User: What chemical problem does this site on the DUF222 domain-containing protein from Intrasporangiaceae pose? Here are the sequences.

Target: MSLMHFLRKQPEEPAPVERHELRQYRYLLRTAPPEALDALHLDALLVLDPAVRAIILRTAQERLQTGRDLTVDDIHRLARLMTVAEIRTPGVLVSGLVDIAHERLARAVLRQAAQTDLLDGYDTWDGMDPDLATSARRLSPPPEQLRRGA

Starting minibinder: MRTREELLEEFRRAFAEAERRGDPGALREFFRYGRAALRATEDPRVREELGDYSDWLTIVYLFQ

A model of the two together, with the target as the first chain:
């Protein structure tokens, strides 16, 4: 049994395992399929306190050149925006989140990811961000609306 | 008064034209048009769909 399997089965405590939960969330951001990340972010936003949602929204609006018209209730579009932004520019959103919002977001995502195999490979992950070519491949093809218009 | 489908079809057509020409000016015009259309509409489904287009184009195509 690998160390990764052991770590994936344990719930994380805030103080000593805070870095572990944030690192696991970062692993998902770097490796999971965009559609899976959309679902993880949507499910997380549904259970997060609206005040935490508002912090996430404000951070996105401050750091991205889009999304100024979003409200805290626009969770589907916000989930997709979070996903595409983090895949395109690793850390653009989460590095701007205050610690409590980052931690609560990560924990909410990981609760949902525990019901999947998306953390397979985490224990062999070197912690490095992907190169630009890899990020570009994850964002291709475009969303369904763009494909239907083409 | 433009219907949801008319706005989306015009938006898709403008994007396809800009992509076909490969003109950076056409892509910027498409981006500006999408934001203006998003502000003008009150239909929540049109706002969400146009917003998704605008977000994707901003993140993927305009800030690379």
């Amino acid at each position: 049994m690998s160390l990764m399997h052991f770590l994936r089965k344990q719930p994380e405590e805030p103080a000593p395992v805070e870095r572990h939960e944030l690192r696991q969330y970062r692993y998902l951001l770097r490796t999971a399929p965009p559609e899976a990340l959309d679902a993880l972010h949507l499910d997380a936003l549904l259970v997060l306190d609206p005040a935490v949602r508002a912090i996430i929204l404000r951070t996105a609006q401050e750091r991205l050149q889009t999304g100024r018209d979003l409200t805290v209730d626009d969770i589907h579009r916000l989930a997709r925006l979070m996903t595409v932004a983090e895949i395109r520019t690793p850390g653009v959103l989460v590095s701007g989140l205050v610690d409590i919002a980052h931690e609560r977001l990560a924990r909410a995502v990981l609760r949902q990811a525990a019901q999947t195999d998306l953390l397979d490979g985490y224990d062999t992950w070197d912690g490095m961000d992907p190169d630009l070519a890899t990020s570009a491949r994850r964002l291709s093809p475009p969303p369904e609306q763009l494909r239907r218009g083409a | 008064m433009r219907t949801r489908e008319e706005l989306l079809e015009e938006f898709r057509r403008a994007f396809a034209e800009a992509e076909r020409r490969g003109d950076p000016g056409a892509l910027r015009e498409f981006f500006r048009y999408g934001r203006a259309a998003l502000r003008a509409t009150e239909d929540p489904r049109v706002r969400e769909e146009l917003g998704d287009y605008s977000d994707w184009l901003t993140i993927v195509y305009l800030f690379q």

Reply: The site mixes charged arginines, greasy helical side chains and a proline-rich loop, so a binder must cover nonpolar surface without burying unpartnered charges. All structures and outcomes here come from computation, not experiment. Each step edits the best design so far, initially the starting binder, which has no reliable modelled placement on the target.

User: What does T58M, in binder helix 3, do?

Reply: It is predicted to diminish binding. Neither the threonine nor the longer methionine version docks convincingly, so contacts cannot explain why.

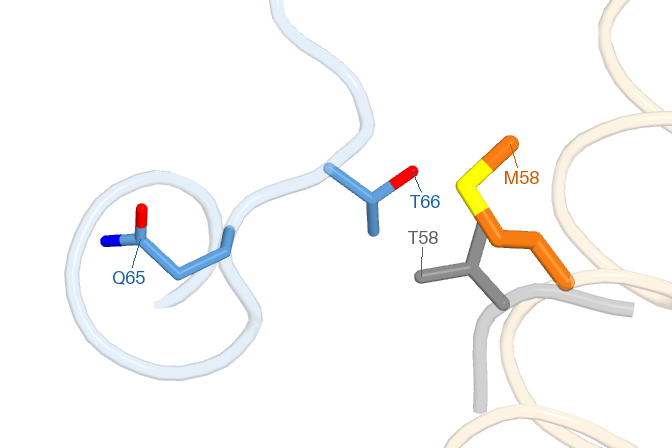
T58M beside target Q65 and T66, with the old side chain gray, the new one orange and target residues blue. The close-ups each come from a single predicted structure, whose polar contacts are dashed; some don't hold up in repeat predictions, and the text doesn't count them.

User: And R12K, L38F and E48P, one in each helix?

Reply: The predicted effect is negative. Placement remains uncertain, so no contact can be blamed.

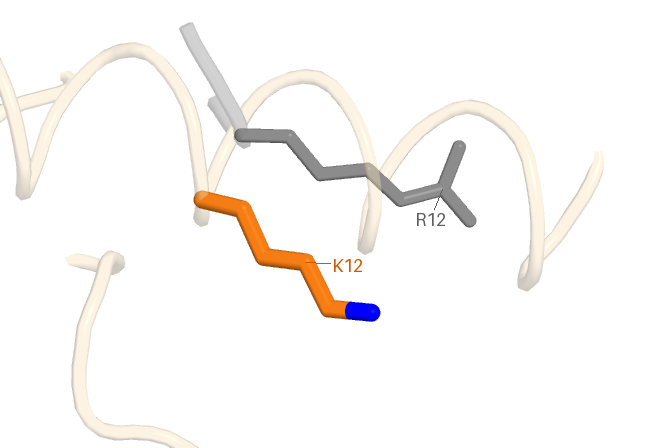
R12K, with the old binder overlaid on the new pose and no target residue near enough to draw.

User: What about F15I in helix 1 with G51S in helix 3?

Reply: The pair underperforms in silico, again without a trustworthy interface to interpret. The starting design stays.

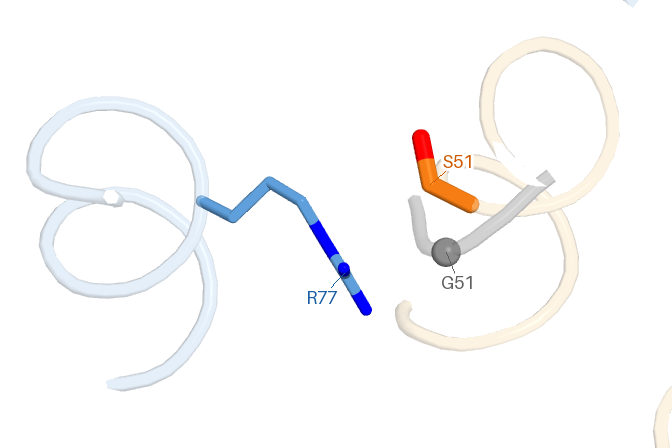
G51S with target R77.

User: Suppose helix 3 takes R45V, S54T and T58M.

Reply: The modelled interaction gets much stronger, and all three carry forward. A defined pose emerges: M58 lies against target Q65 and T66, T54 grazes T66, and V45 has no lasting partner. Since T58M alone did not help, the gain apparently needs at least one of the others.

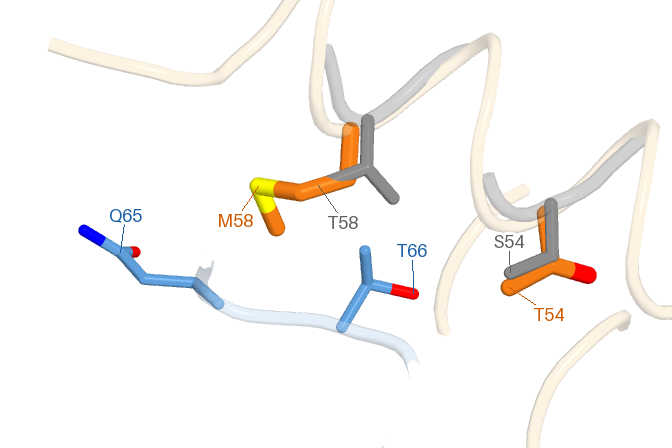
T58M and S54T with target Q65 and T66.

User: How do D52E and Y53F fare in that helix?

Reply: They are predicted to weaken binding greatly. E52 still touches target R80, but the salt bridges to it from binder D52 and E48 vanish. The ring at 53 shifts from target P142 and P143 to L146. Lost charge pairing may matter, though neither edit is isolated.

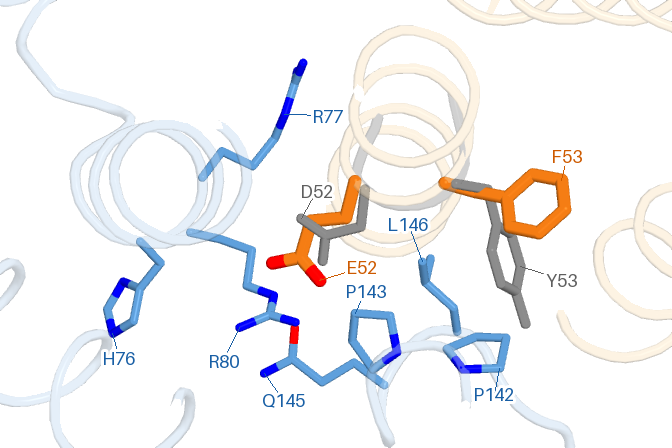
D52E and Y53F among target H76, R77, R80, P142, P143, Q145 and L146.

User: What happens with F30V in helix 2?

Reply: It is predicted to boost binding and is kept. Neither side chain contacts the target consistently, so the effect is probably indirect. Binder R47 gains a hydrogen bond to the target's D69 backbone, while binder E48 leaves target R77.

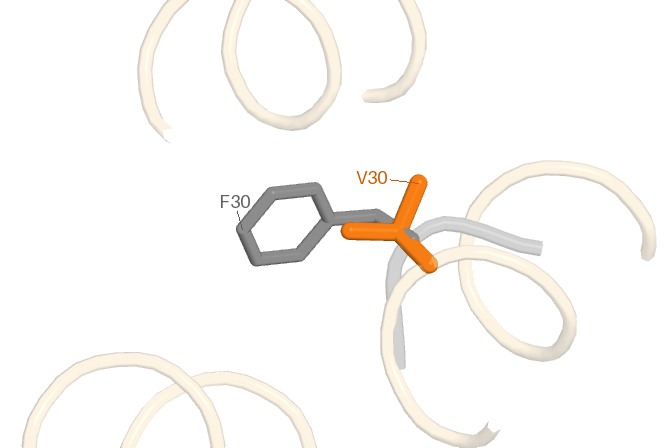
F30V, with no target residue near enough to draw.

User: And Y53A with L57V, in helix 3?

Reply: Together they outperform in silico and join the best design so far. Where tyrosine met target P142 and P143, alanine meets Q145 and L146, and V57 reaches L146, which leucine did not. Binder F11 gains contact with Q145 and L146, and binder R12 hydrogen-bonds to Q145, although binder W56 loses target S140 and P141. Smaller side chains may let this target segment settle closer.

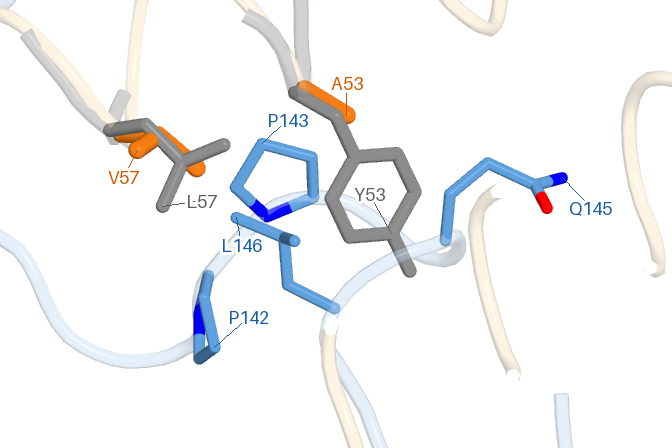
Y53A and L57V with target P142, P143, Q145 and L146.

User: What about A53V plus F63E, in the binder's tail?

Reply: The modelled interaction gets weaker. E63 trades phenylalanine's nonpolar contacts with target L64 and V92 for contact and a backbone hydrogen bond with target Q65. V53 keeps target L146 but loses Q145, while binder F11 loses both and binder R12 loses its hydrogen bond. Either edit could be responsible.

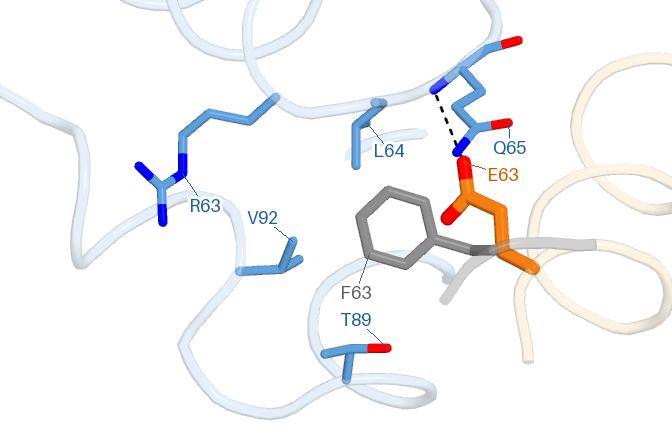
F63E with target R63, L64, Q65, T89 and V92.

User: How about E48D and D55Q in helix 3?

Reply: The predicted effect is strongly negative, and the docking becomes unreliable. Previously, E48 paired with target R80, while D55 paired with target R77, hydrogen-bonded to T66 and touched L81. One acid is shortened and the other neutralized, so both salt bridges are at risk.

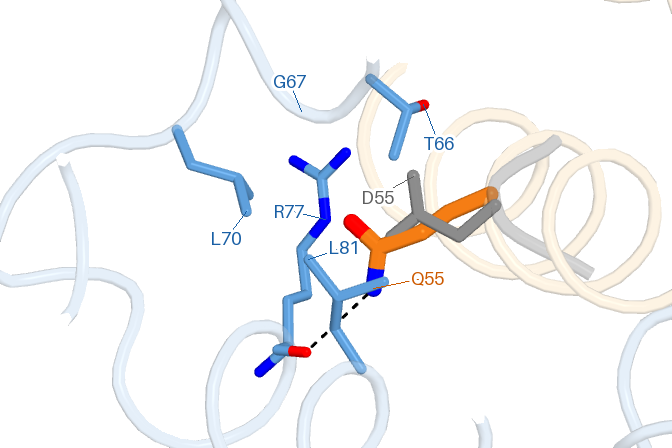
D55Q with target T66, G67, L70, R77 and L81.

User: What do F31P and R39K do in helix 2?

Reply: They are predicted to diminish binding. Proline gives up F31's contact with target T66 and may distort the helix, consistent with binder L38 leaving target D69. Neither residue at 39 has a steady partner here.

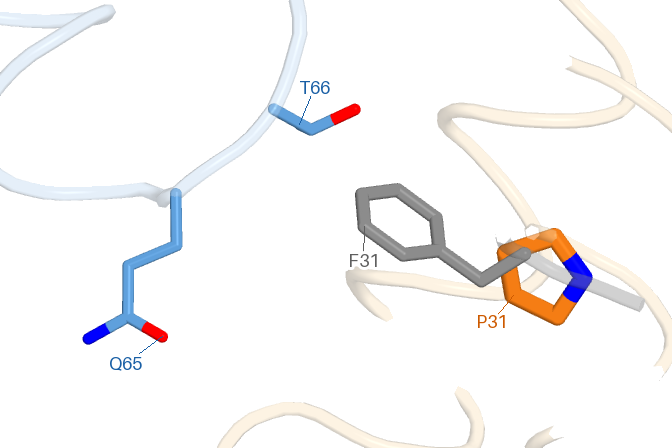
F31P with target Q65 and T66.

User: And E48P with A53V?

Reply: This combination underperforms in silico. P48 only brushes target R77 and cannot replace the salt bridge to R80. As in the earlier A53V variant, binder positions 11 and 53 lose target Q145 and R12 loses its hydrogen bond, hinting that valine crowds this spot.

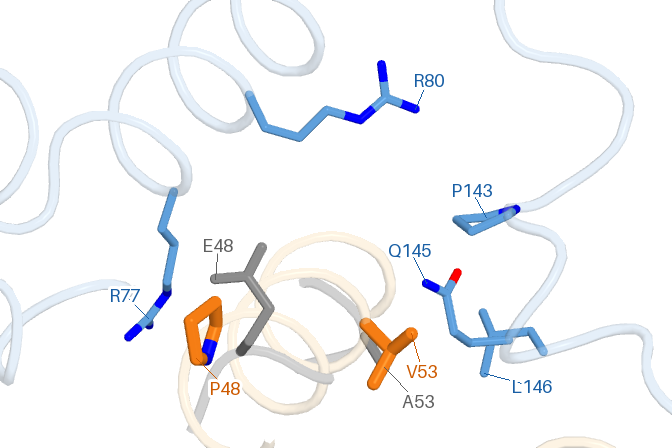
A53V and E48P with target R77, R80, P143, Q145 and L146.

User: What comes of V57Y, I59R and F63V?

Reply: The modelled interaction gets far weaker, with no dependable pose left. V57 touched target L146, F63 touched target L64 and V92, and I59 nestled among target L64, T66, L81, V84, A85 and R88. Arginine plausibly clashes with that largely greasy patch and its positive neighbor, but the other edits may contribute.

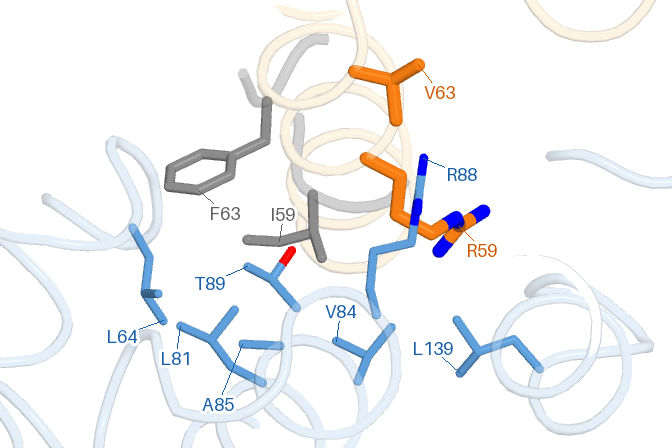
I59R and F63V overlaid on the earlier pose, with target L64, L81, V84, A85, R88, T89 and L139.

User: What does D55Q do alone?

Reply: It is predicted to weaken binding sharply, enough by itself to unsettle the pose. Glutamine can hydrogen-bond, but it is longer and uncharged. This suggests that aspartate's compact fit between target T66 and R77, with its salt bridge, anchors the interface.

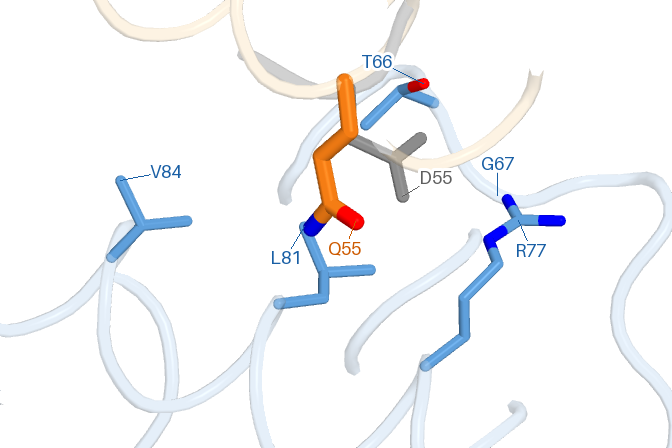
D55Q overlaid on the earlier pose, with target T66, G67, R77, L81 and V84.

User: And I59V with F63L?

Reply: The predicted effect is positive, so both stay. V59 retains only target V84 and A85 from isoleucine's contacts. L63 keeps target L64 and swaps V92 for Q65, while binder W56 regains target P141. Smaller nonpolar groups may seat the helix better despite touching less.

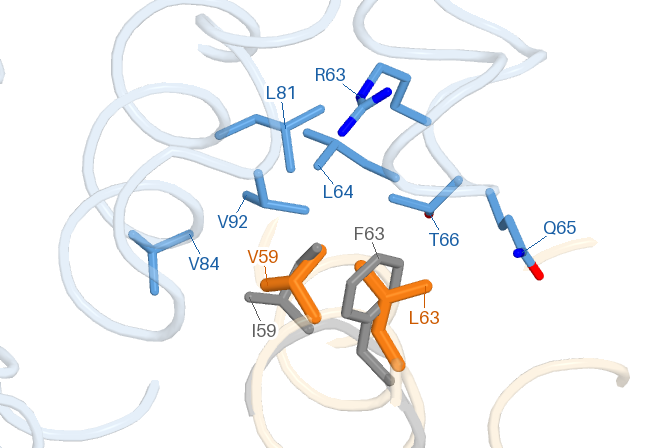
I59V and F63L with target R63, L64, Q65, T66, L81, V84 and V92.

User: How about L8M in helix 1 with D52E?

Reply: Predicted binding is essentially unchanged, and neither is adopted. M8 touches target Q145 as leucine did, and E52 preserves aspartate's salt bridge to target R80 and contact with P143. Either acid appears workable in this setting.

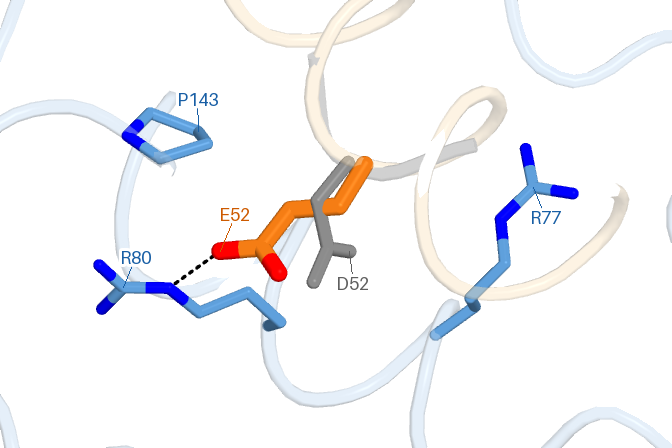
D52E with target R77, R80 and P143.

User: What about F11Y, R12F and F31Q?

Reply: They underperform in silico. F12 spreads over target Q145, L146 and R148 but cannot make arginine's hydrogen bond to Q145. Y11 loses target Q145 and L146, and Q31 loses target T66. The new aromatic contact seems not to repay those losses.

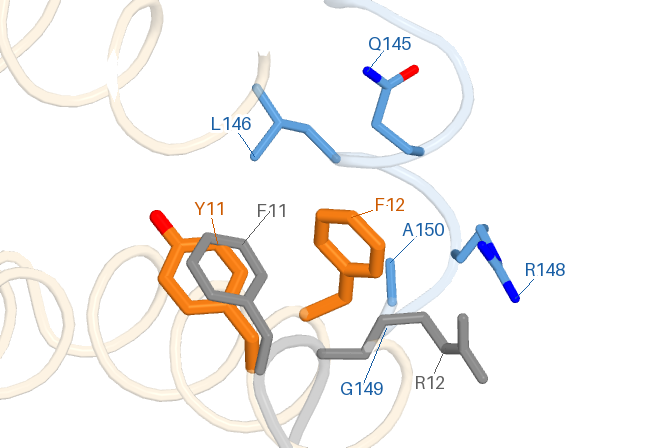
R12F and F11Y with target Q145, L146, R148, G149 and A150.

User: And A14L in helix 1 with R35D in helix 2?

Reply: They are predicted to strengthen binding, and both are kept. R35 had no steady partner, whereas D35 forms a salt bridge with target R68, despite lying near the like-charged D69. Position 14 stays off the interface. The new charge pair is a plausible cause, though leucine could help indirectly.

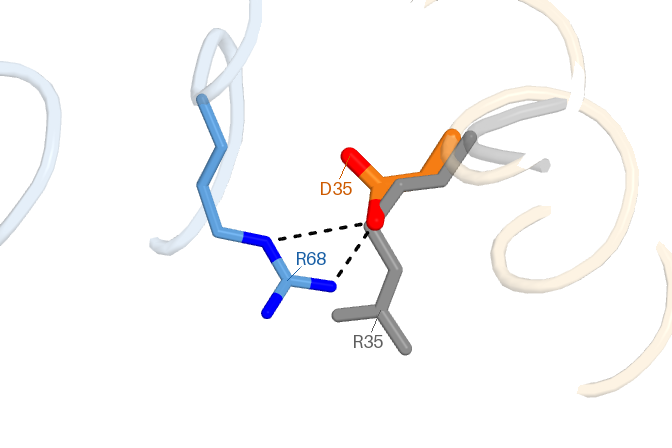
R35D with target R68.

User: Which design comes out best overall?

Reply: That one, which has a confidently modelled interface and is predicted to bind far better than the start. It carries A14L, F30V, R35D, R45V, Y53A, S54T, L57V, T58M, I59V and F63L.

Final binder: MRTREELLEEFRRLFAEAERRGDPGALREVFRYGDAALRATEDPVVREELGDATDWVMVVYLLQ

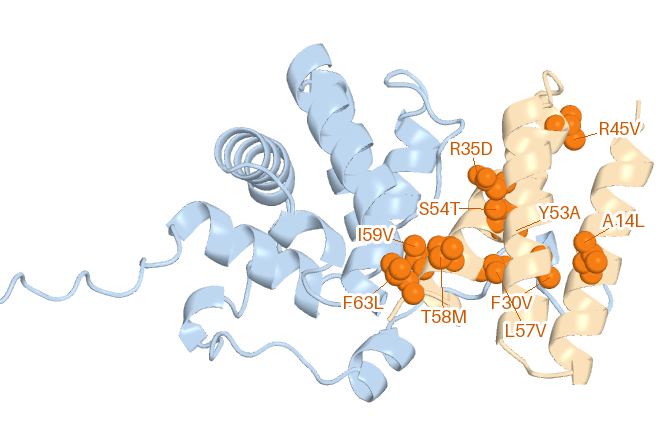
The final complex, with the target pale blue, the binder pale orange and side chains that differ from the start as orange spheres.

User: So what does this target want from a binder?

Reply: The predictions favor acids facing its arginines. The clearest case is binder D55 at target R77 and T66, supported by an acid at binder 52 for R80, D35 for R68 and E19 for R148. Binder R47 supplies the opposite charge for target D69.

They also favor binder W56 across target V84, L139 and the prolines, with compact A53 and V57 at target L146, V59 at V84 and L63 at L64. Binder M58 and F31 cover target T66, while binder F11 and R12 hold target Q145.

Above all, avoid glutamine at binder 55. On weaker evidence from combined edits, avoid prolines at 31 and 48, larger residues at 53 and 57, and charges at 59 and 63.